Engineer: The target is a DUF4286 family protein from Mesonia: MFIFNITVNIQEDIQEAWVDWVKHTYMPRMLSLDTFSKAVMTRVLVEEEMGGYTYSIQYTVPNKTKLESFRAKNKNPLGETPMLFKDKFVYFTTELHIIDEQ

The starting nanobody, numbered sequentially along its chain, is: EVQLLESGGGLVQPGGSLRLSCAASGRPLSDFFMAWFRQAPGKERELVSEITTGGKTGYADSVKGRFTISRDNSKNTLYLQMNSLKPEDTAVYYCNAERGSKSGYSEYWGQGTLVTVSS

Structure prediction before any mutation:
Amino acid sequence: MFIFNITVNIQEDIQEAWVDWVKHTYMPRMLSLDTFSKAVMTRVLVEEEMGGYTYSIQYTVPNKTKLESFRAKNKNPLGETPMLFKDKFVYFTTELHIIDEQ
Amino acid sequence: EVQLLESGGGLVQPGGSLRLSCAASGRPLSDFFMAWFRQAPGKERELVSEITTGGKTGYADSVKGRFTISRDNSKNTLYLQMNSLKPEDTAVYYCNAERGSKSGYSEYWGQGTLVTVSS
């Protein structure tokens, strides 16, 4: 089991709309691709050192083959965001292998 | 099952105005992230304007200040008010709606309405 993680920093003035869009549009759309079995959105608790708000969106992937196939097709997973968010966020991705879950 | 039906397109002179409507059936529009797209002959479909489930709006730079997206939940209708129209705005305009839930993700498109801006 693997996790495809997206860490996003979003500007304050659009943060509520972005969270709403992720919850009601982006995460459901990603789950509809049949690549991912679960999606979890969390807010990263950080001090004000970077400005804005930081979120993690974690998608569970059943195997490495599906993860690699998704990456090959989706080099910019947030590249097709609504234009009301244009130039208002930065992101990076990480891939995690689930070693244990209790 | 959701159906979207656009109307209000037509021929208009440069500098003129049109109001496009997108009537929805099957579900309240407030459940959807909605957008207007357009496609000019020989070009790719492009996003024009959008409205979130919470009512926040966004616009392409090329239409900002001239176009206004709005929604009337009582009539279950999405609107695009287009002012100061230019020949470059000539395209087929499409209404789009997206909705996610526990049971899945859905996307709907209307059939489009033609806007021609020409003298």
């Amino acid at each position: 089991m693997f996790i495809f993680n997206i860490t996003v920093n979003i500007q304050e003035d659009i943060q509520e709309a972005w969270v709403d869009w992720v919850k009601h549009t982006y995460m459901p759309r990603m789950l509809s691709l049949d690549t991912f079995s679960k999606a979890v959105m969390t807010r990263v608790l950080v001090e004000e050192e970077m400005g804005g708000y930081t979120y993690s969106i974690q998608y569970t992937v059943p195997n490495k083959t599906k993860l690699e196939s998704f990456r090959a097709k989706n080099k910019n997973p947030l590249g097709e965001t609504p234009m009301l968010f244009k130039d208002k966020f930065v992101y990076f991705t990480t891939e995690l292998h689930i070693i244990d879950e209790q | 099952e959701v159906q979207l039906l656009e109307s209000g397109g037509g021929l208009v002179q440069p500098g003129g105005s049109l109001r496009l409507s997108c009537a929805a059936s099957g579900r309240p529009l407030s459940d959807f992230f909605m957008a207007w797209f357009r496609q000019a002959p020989g070009k790719e479909r492009e996003l024009v304007s959008e409205i979130t489930t919470g009512g926040k709006t966004g616009y392409a730079d090329s239409v900002k200040g001239r176009f206004t997206i709005s929604r009337d939940n009582s009539k279950n209708t999405l609107y695009l008010q287009m002012n100061s129209l230019k020949p470059e705005d000539t395209a087929v305009y499409y209404c789009n709606a997206e909705r996610g839930s526990k049971s899945g993700y859905s996307e709907y498109w209307g059939q489009g309405t033609l806007v021609t801006v020409s003298s």

Analyst: All structures and outcomes here are computed predictions, untested by experiment.

Engineer: Is F33Y+G100Y expected to keep, gain or lose binding?

Analyst: It likely loses a great deal, and no reliable pose emerges. In the starting design, F33 in CDR1 rests on target W21 and P82, while G100 in CDR3 forms a backbone-to-backbone hydrogen bond with target H24. A ring replacing glycine may crowd that close approach, though either substitution could be responsible.

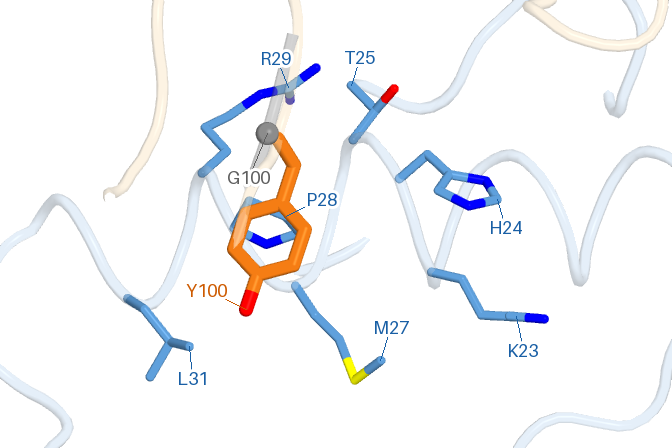
G100Y overlaid on the parent's pose near target H24 and P28, with the old side chain gray, the new one orange and target residues blue. The close-ups each come from a single predicted structure, whose polar contacts are dashed; the text counts only contacts that most of the models share.

Engineer: True or false: E50A+Y59R would boost predicted affinity.

Analyst: False; it falls sharply, with no dependable pose. E50 in CDR2 lies against target P82, M83 and L84 and hydrogen-bonds to the backbone of the latter two, which alanine cannot do. Y59 only grazes target M83. Their effects cannot be separated here.

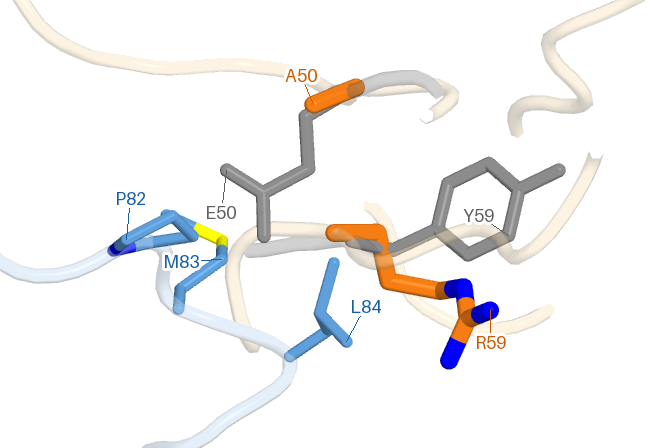
E50A+Y59R overlaid on the parent's pose beside target P82, M83 and L84.

Engineer: Does E50F+G100H gain or lose affinity against the parent?

Analyst: It is predicted to lose heavily, and its placement is uncertain. Both substitutions put rings where the binder hydrogen-bonds to target backbone, and phenylalanine cannot replace glutamate's bonds.

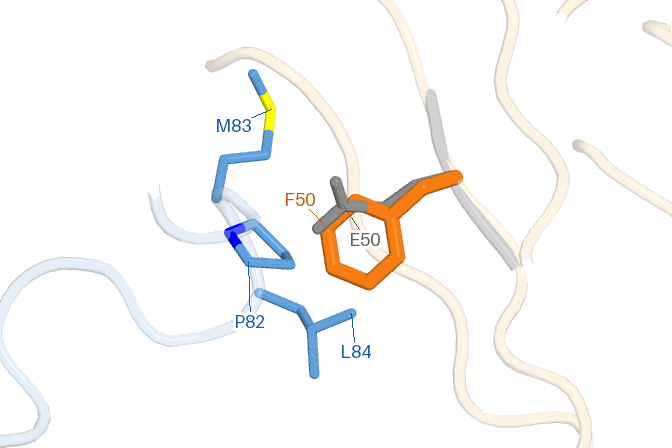
E50F overlaid on the parent's pose beside target P82, M83 and L84.

Engineer: With G54L+R99I, would the binder hold on more firmly?

Analyst: Yes, in the prediction, and this becomes the parent. G54 in CDR2 hardly reaches target D20, whereas leucine packs against E16 and D20, plausibly using their side-chain carbons. Binder T52 also gains target L84. Position 99 only skims target H24 before and after, so leucine seems the likelier contributor, though it is not isolated.

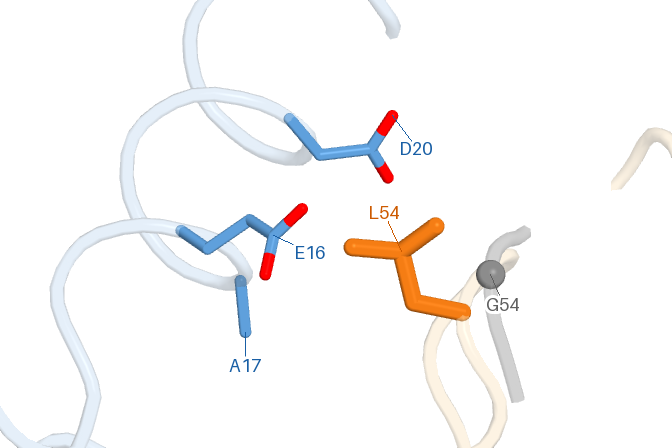
G54L beside target E16, A17 and D20.

Engineer: Does G58K+Y105F raise, lower or preserve binding?

Analyst: It greatly lowers predicted binding, leaving no trustworthy pose. Y105 in CDR3 lies against target P28, R29 and S32, and phenylalanine drops its hydroxyl. G58K adds bulk and charge near target M83 and L84, which glycine just brushes. Either could hurt.

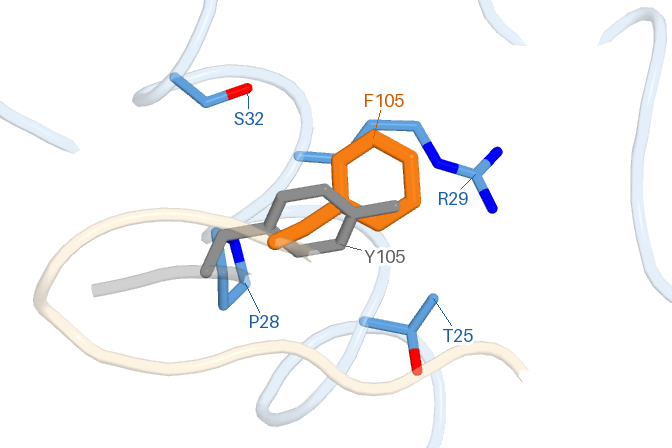
Y105F beside target P28, R29 and S32.

Engineer: What is expected of F33Y+T57I?

Analyst: It likely loses binding. Y33 retains target P82 but loses W21, while position 57 stays marginal to target L84. Binder K56 picks up L84 as T52 lets go of it. The added hydroxyl may suit this nonpolar patch poorly.

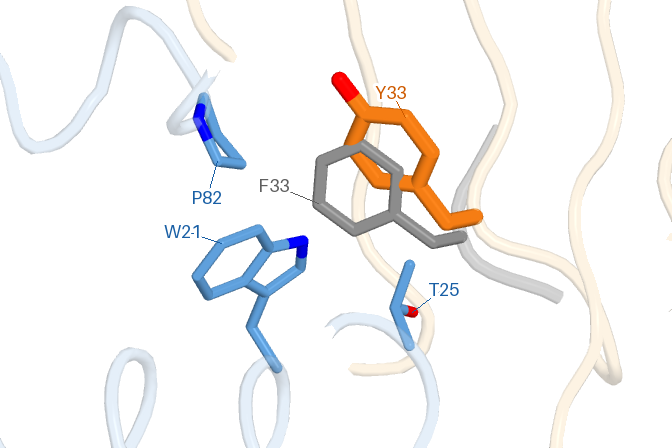
F33Y beside target W21, T25 and P82.

Engineer: True or false: Y59T+G100Y would improve affinity.

Analyst: False; computed affinity plunges, and the pose is unresolved. Threonine removes a ring that scarcely meets target M83. G100Y now features in two large losses, consistent with little room beside target H24.

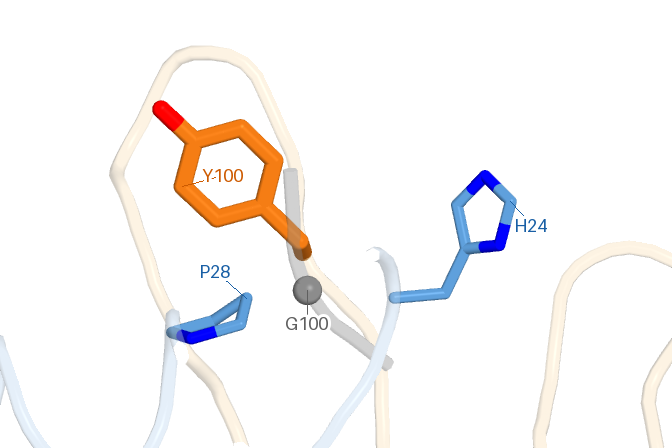
G100Y beside target H24 and P28.

Engineer: Does L54S+Y105F gain or lose affinity?

Analyst: It loses a lot in the model, with no convincing pose. Serine is probably too short to cover target E16 and D20 as leucine does. Y105F again removes the hydroxyl near target R29 and S32, so both are suspects.

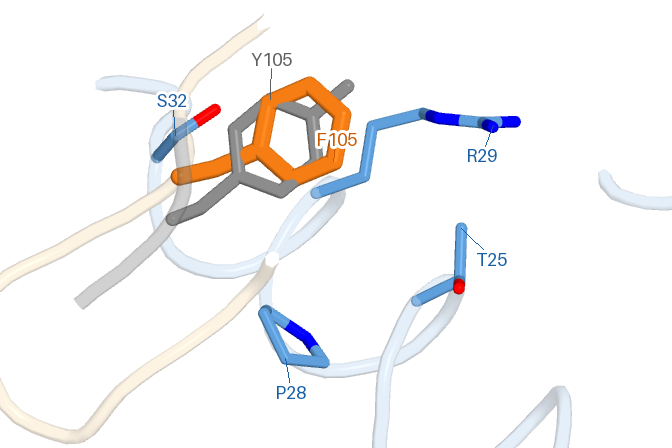
Y105F beside target P28, R29 and S32.

Engineer: Would E50M+Y59A grip the target more firmly?

Analyst: No, far less firmly by prediction, and no pose is reliable. Methionine has roughly glutamate's reach but lacks its carboxylate for bonding to the backbone of target M83 and L84. Alanine also strips away the neighboring ring at binder position 59.

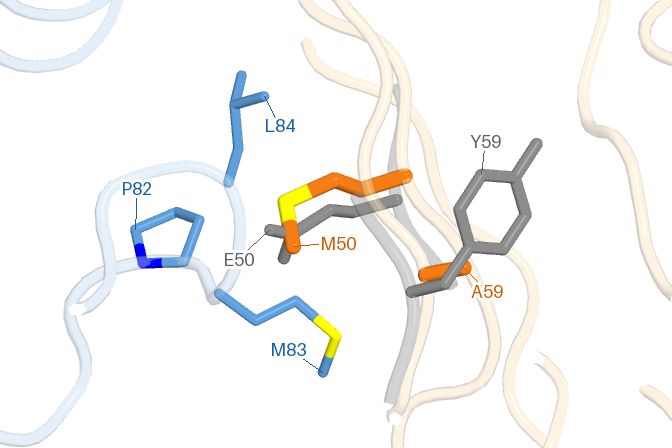
E50M+Y59A beside target P82, M83 and L84.

Engineer: Which way does F33L+T53P move binding?

Analyst: It lowers modelled binding severely, with placement in doubt. Leucine gives up the aromatic face against target W21 and P82. Proline removes T53's hydrogen bond to target D20 and may distort CDR2.

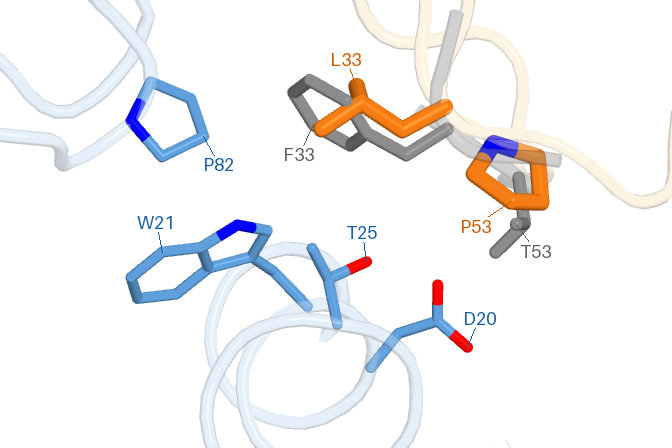
F33L+T53P beside target D20, W21 and P82.

Engineer: Is F33Y alone expected to keep, gain or lose binding?

Analyst: It likely loses binding. Tyrosine keeps target W21 and P82 and adds T25, but binder T52 slips off target L84. The hydroxyl alone therefore carries a cost, perhaps from burial without a partner. This loss is milder than with F33Y+G100Y on the earlier parent, further implicating G100Y.

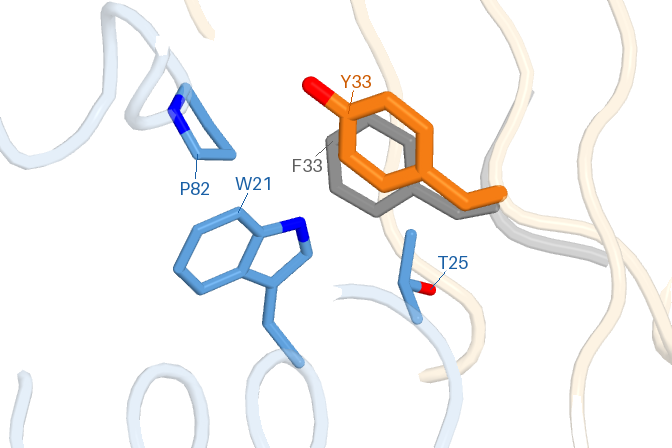
F33Y beside target W21, T25 and P82.

Engineer: True or false: E50A+K56F would boost affinity.

Analyst: True; predicted affinity rises, giving a new parent. A50 surrenders glutamate's hydrogen bonds and only grazes target T81 and L84. F56 packs on target A17, where lysine met both I14 and A17. The pose shifts: binder F33 moves from target P82 to T81, framework L47 moves from M83 to E80 and T81, and T52 leaves L84.

Engineer: How does that square with E50A+Y59R?

Analyst: E50 is evidently dispensable in this setting, so the earlier loss may reflect Y59R or the different surroundings. A small residue at 50 may permit the shift while a ring at 56 suits a nonpolar patch, but the contacts do not establish that.

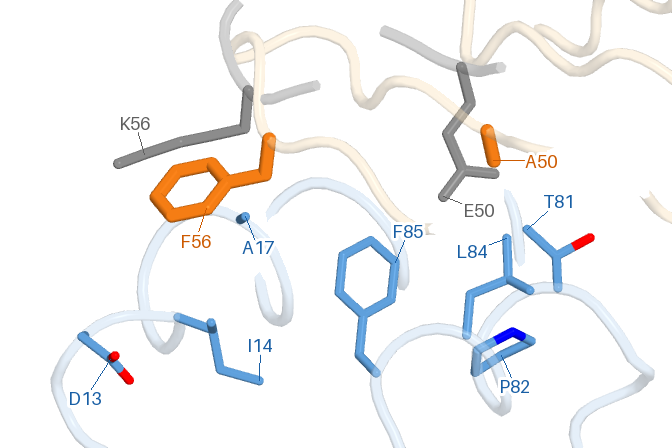
E50A+K56F beside target I14, A17, T81 and L84.

Engineer: Does Y105R gain or lose affinity?

Analyst: The model predicts a steep loss and cannot settle on a pose. As a lone substitution, it shows that this position matters. Arginine removes the ring against target P28, R29 and S32 and may be repelled by R29.

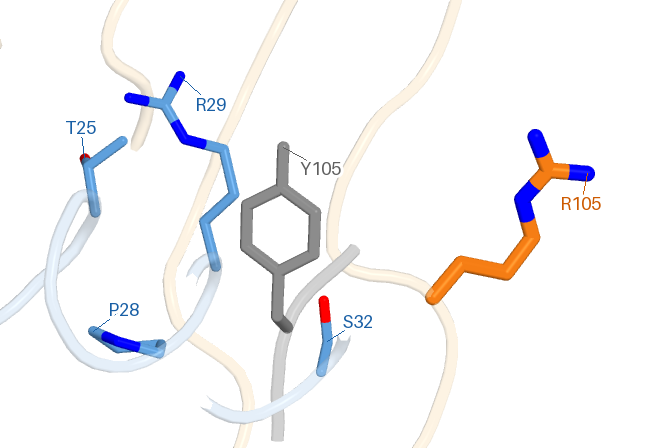
Y105R overlaid on the parent's pose near target P28, R29 and S32.

Engineer: Would T57W+Y105Q hold more firmly?

Analyst: No, the predicted hold is much weaker, without a credible pose. Glutamine is polar but lacks tyrosine's flat surface for target P28 and R29. Tryptophan also adds considerable bulk where T57 barely reaches target F85.

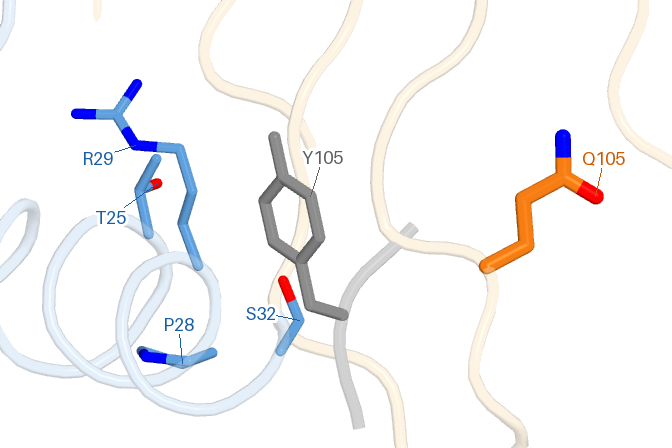
Y105Q overlaid on the parent's pose near target P28, R29 and S32.

Engineer: Does Y59F+Y105W raise, lower or preserve binding?

Analyst: It lowers computed binding drastically, and the pose is uncertain. Y59 is peripheral to target L84, so suspicion falls more on W105. The site by target P28, R29 and S32 may need tyrosine's particular shape and hydroxyl.

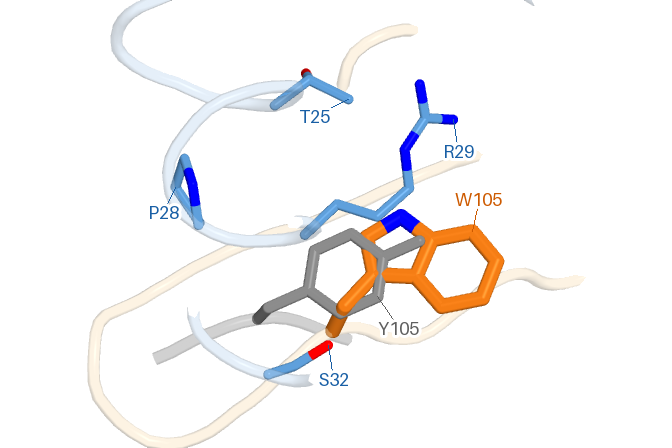
Y105W beside target P28, R29 and S32.

Engineer: What is the expectation for G100H+S101F?

Analyst: It likely loses much of its binding, with no secure pose. Two rings replace small CDR3 residues, one bonded to the backbone of target H24 and one skimming P28. Crowding against that helix is a plausible cause.

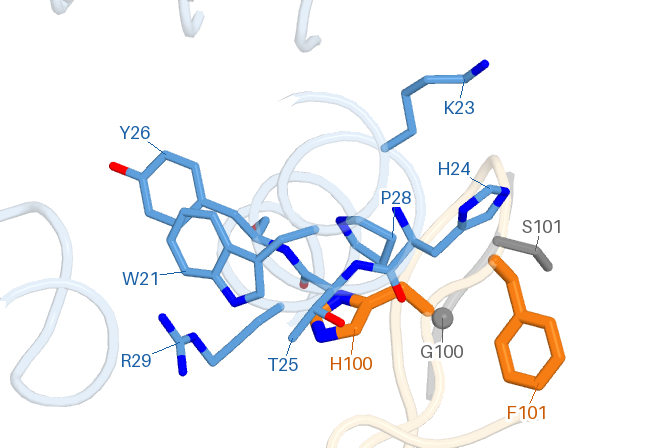
G100H+S101F overlaid on the parent's pose near target H24, T25 and P28.

Engineer: True or false: T53L+G104I would increase affinity.

Analyst: False; predicted affinity drops steeply. Leucine loses threonine's hydrogen bond to target D20 and makes only glancing contact. Position 104 stays marginal to target P28. The missing bond is the visible cost, though isoleucine could also strain CDR3.

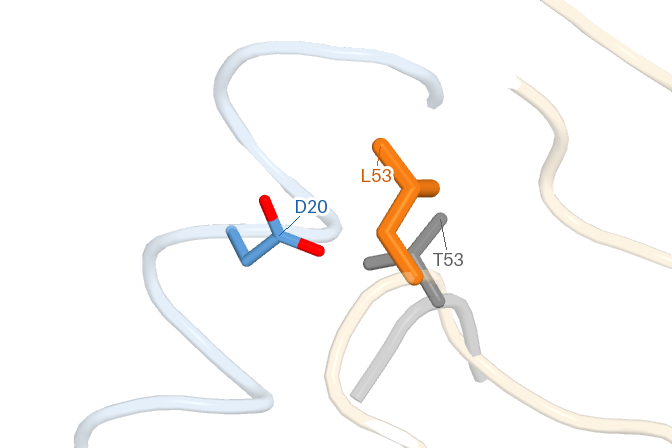
T53L beside target D20.

Engineer: Does E98Q gain or lose affinity?

Analyst: It gains predicted affinity and becomes the parent. This CDR3 position still packs on target T25, while its salt bridge to R29 becomes a hydrogen bond. Binder F33 trades target T81 for T25, E80 and L84, and L47 leaves E80 and T81. A neutral amide may be easier to bury, or may avoid repulsion from target E80.

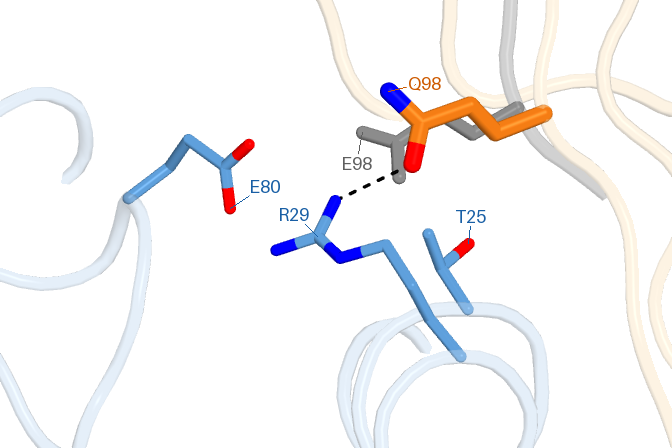
E98Q beside target T25, R29 and E80.

Engineer: Which design is best overall?

Analyst: The one carrying E50A+G54L+K56F+E98Q+R99I. It is predicted to bind far better than the start, with a moderately confident interface: EVQLLESGGGLVQPGGSLRLSCAASGRPLSDFFMAWFRQAPGKERELVSAITTLGFTGYADSVKGRFTISRDNSKNTLYLQMNSLKPEDTAVYYCNAQIGSKSGYSEYWGQGTLVTVSS

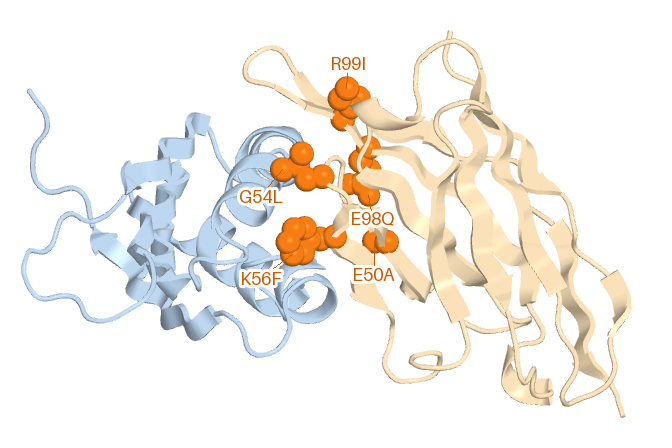
The final complex, with the target pale blue, the binder pale orange and side chains that differ from the start as orange spheres.

Engineer: What does this target want from a binder?

Analyst: The predictions favor nonpolar packing around a few hydrogen bonds. Phenylalanine at 33 covers target W21, T25, E80 and L84. Leucine at 54 lies on target E16, A17 and D20, and phenylalanine at 56 on I14, A17 and F85. Binder L47 and T52 add packing on target M83 and L84, respectively, and position 50 can be small alongside F56.

They also favor threonine at 53 to bond with target D20, neutral glutamine at 98 for R29, glycine at 100 against the H24 backbone, and tyrosine at 105 on P28, R29 and S32.

Single substitutions argue against tyrosine at 33 and arginine at 105. Paired ones suggest avoiding other replacements at 105, rings at 100 and loss of the hydroxyl at 53. Binder K64 remains near the like-charged target K86, a possible liability that no candidate addresses.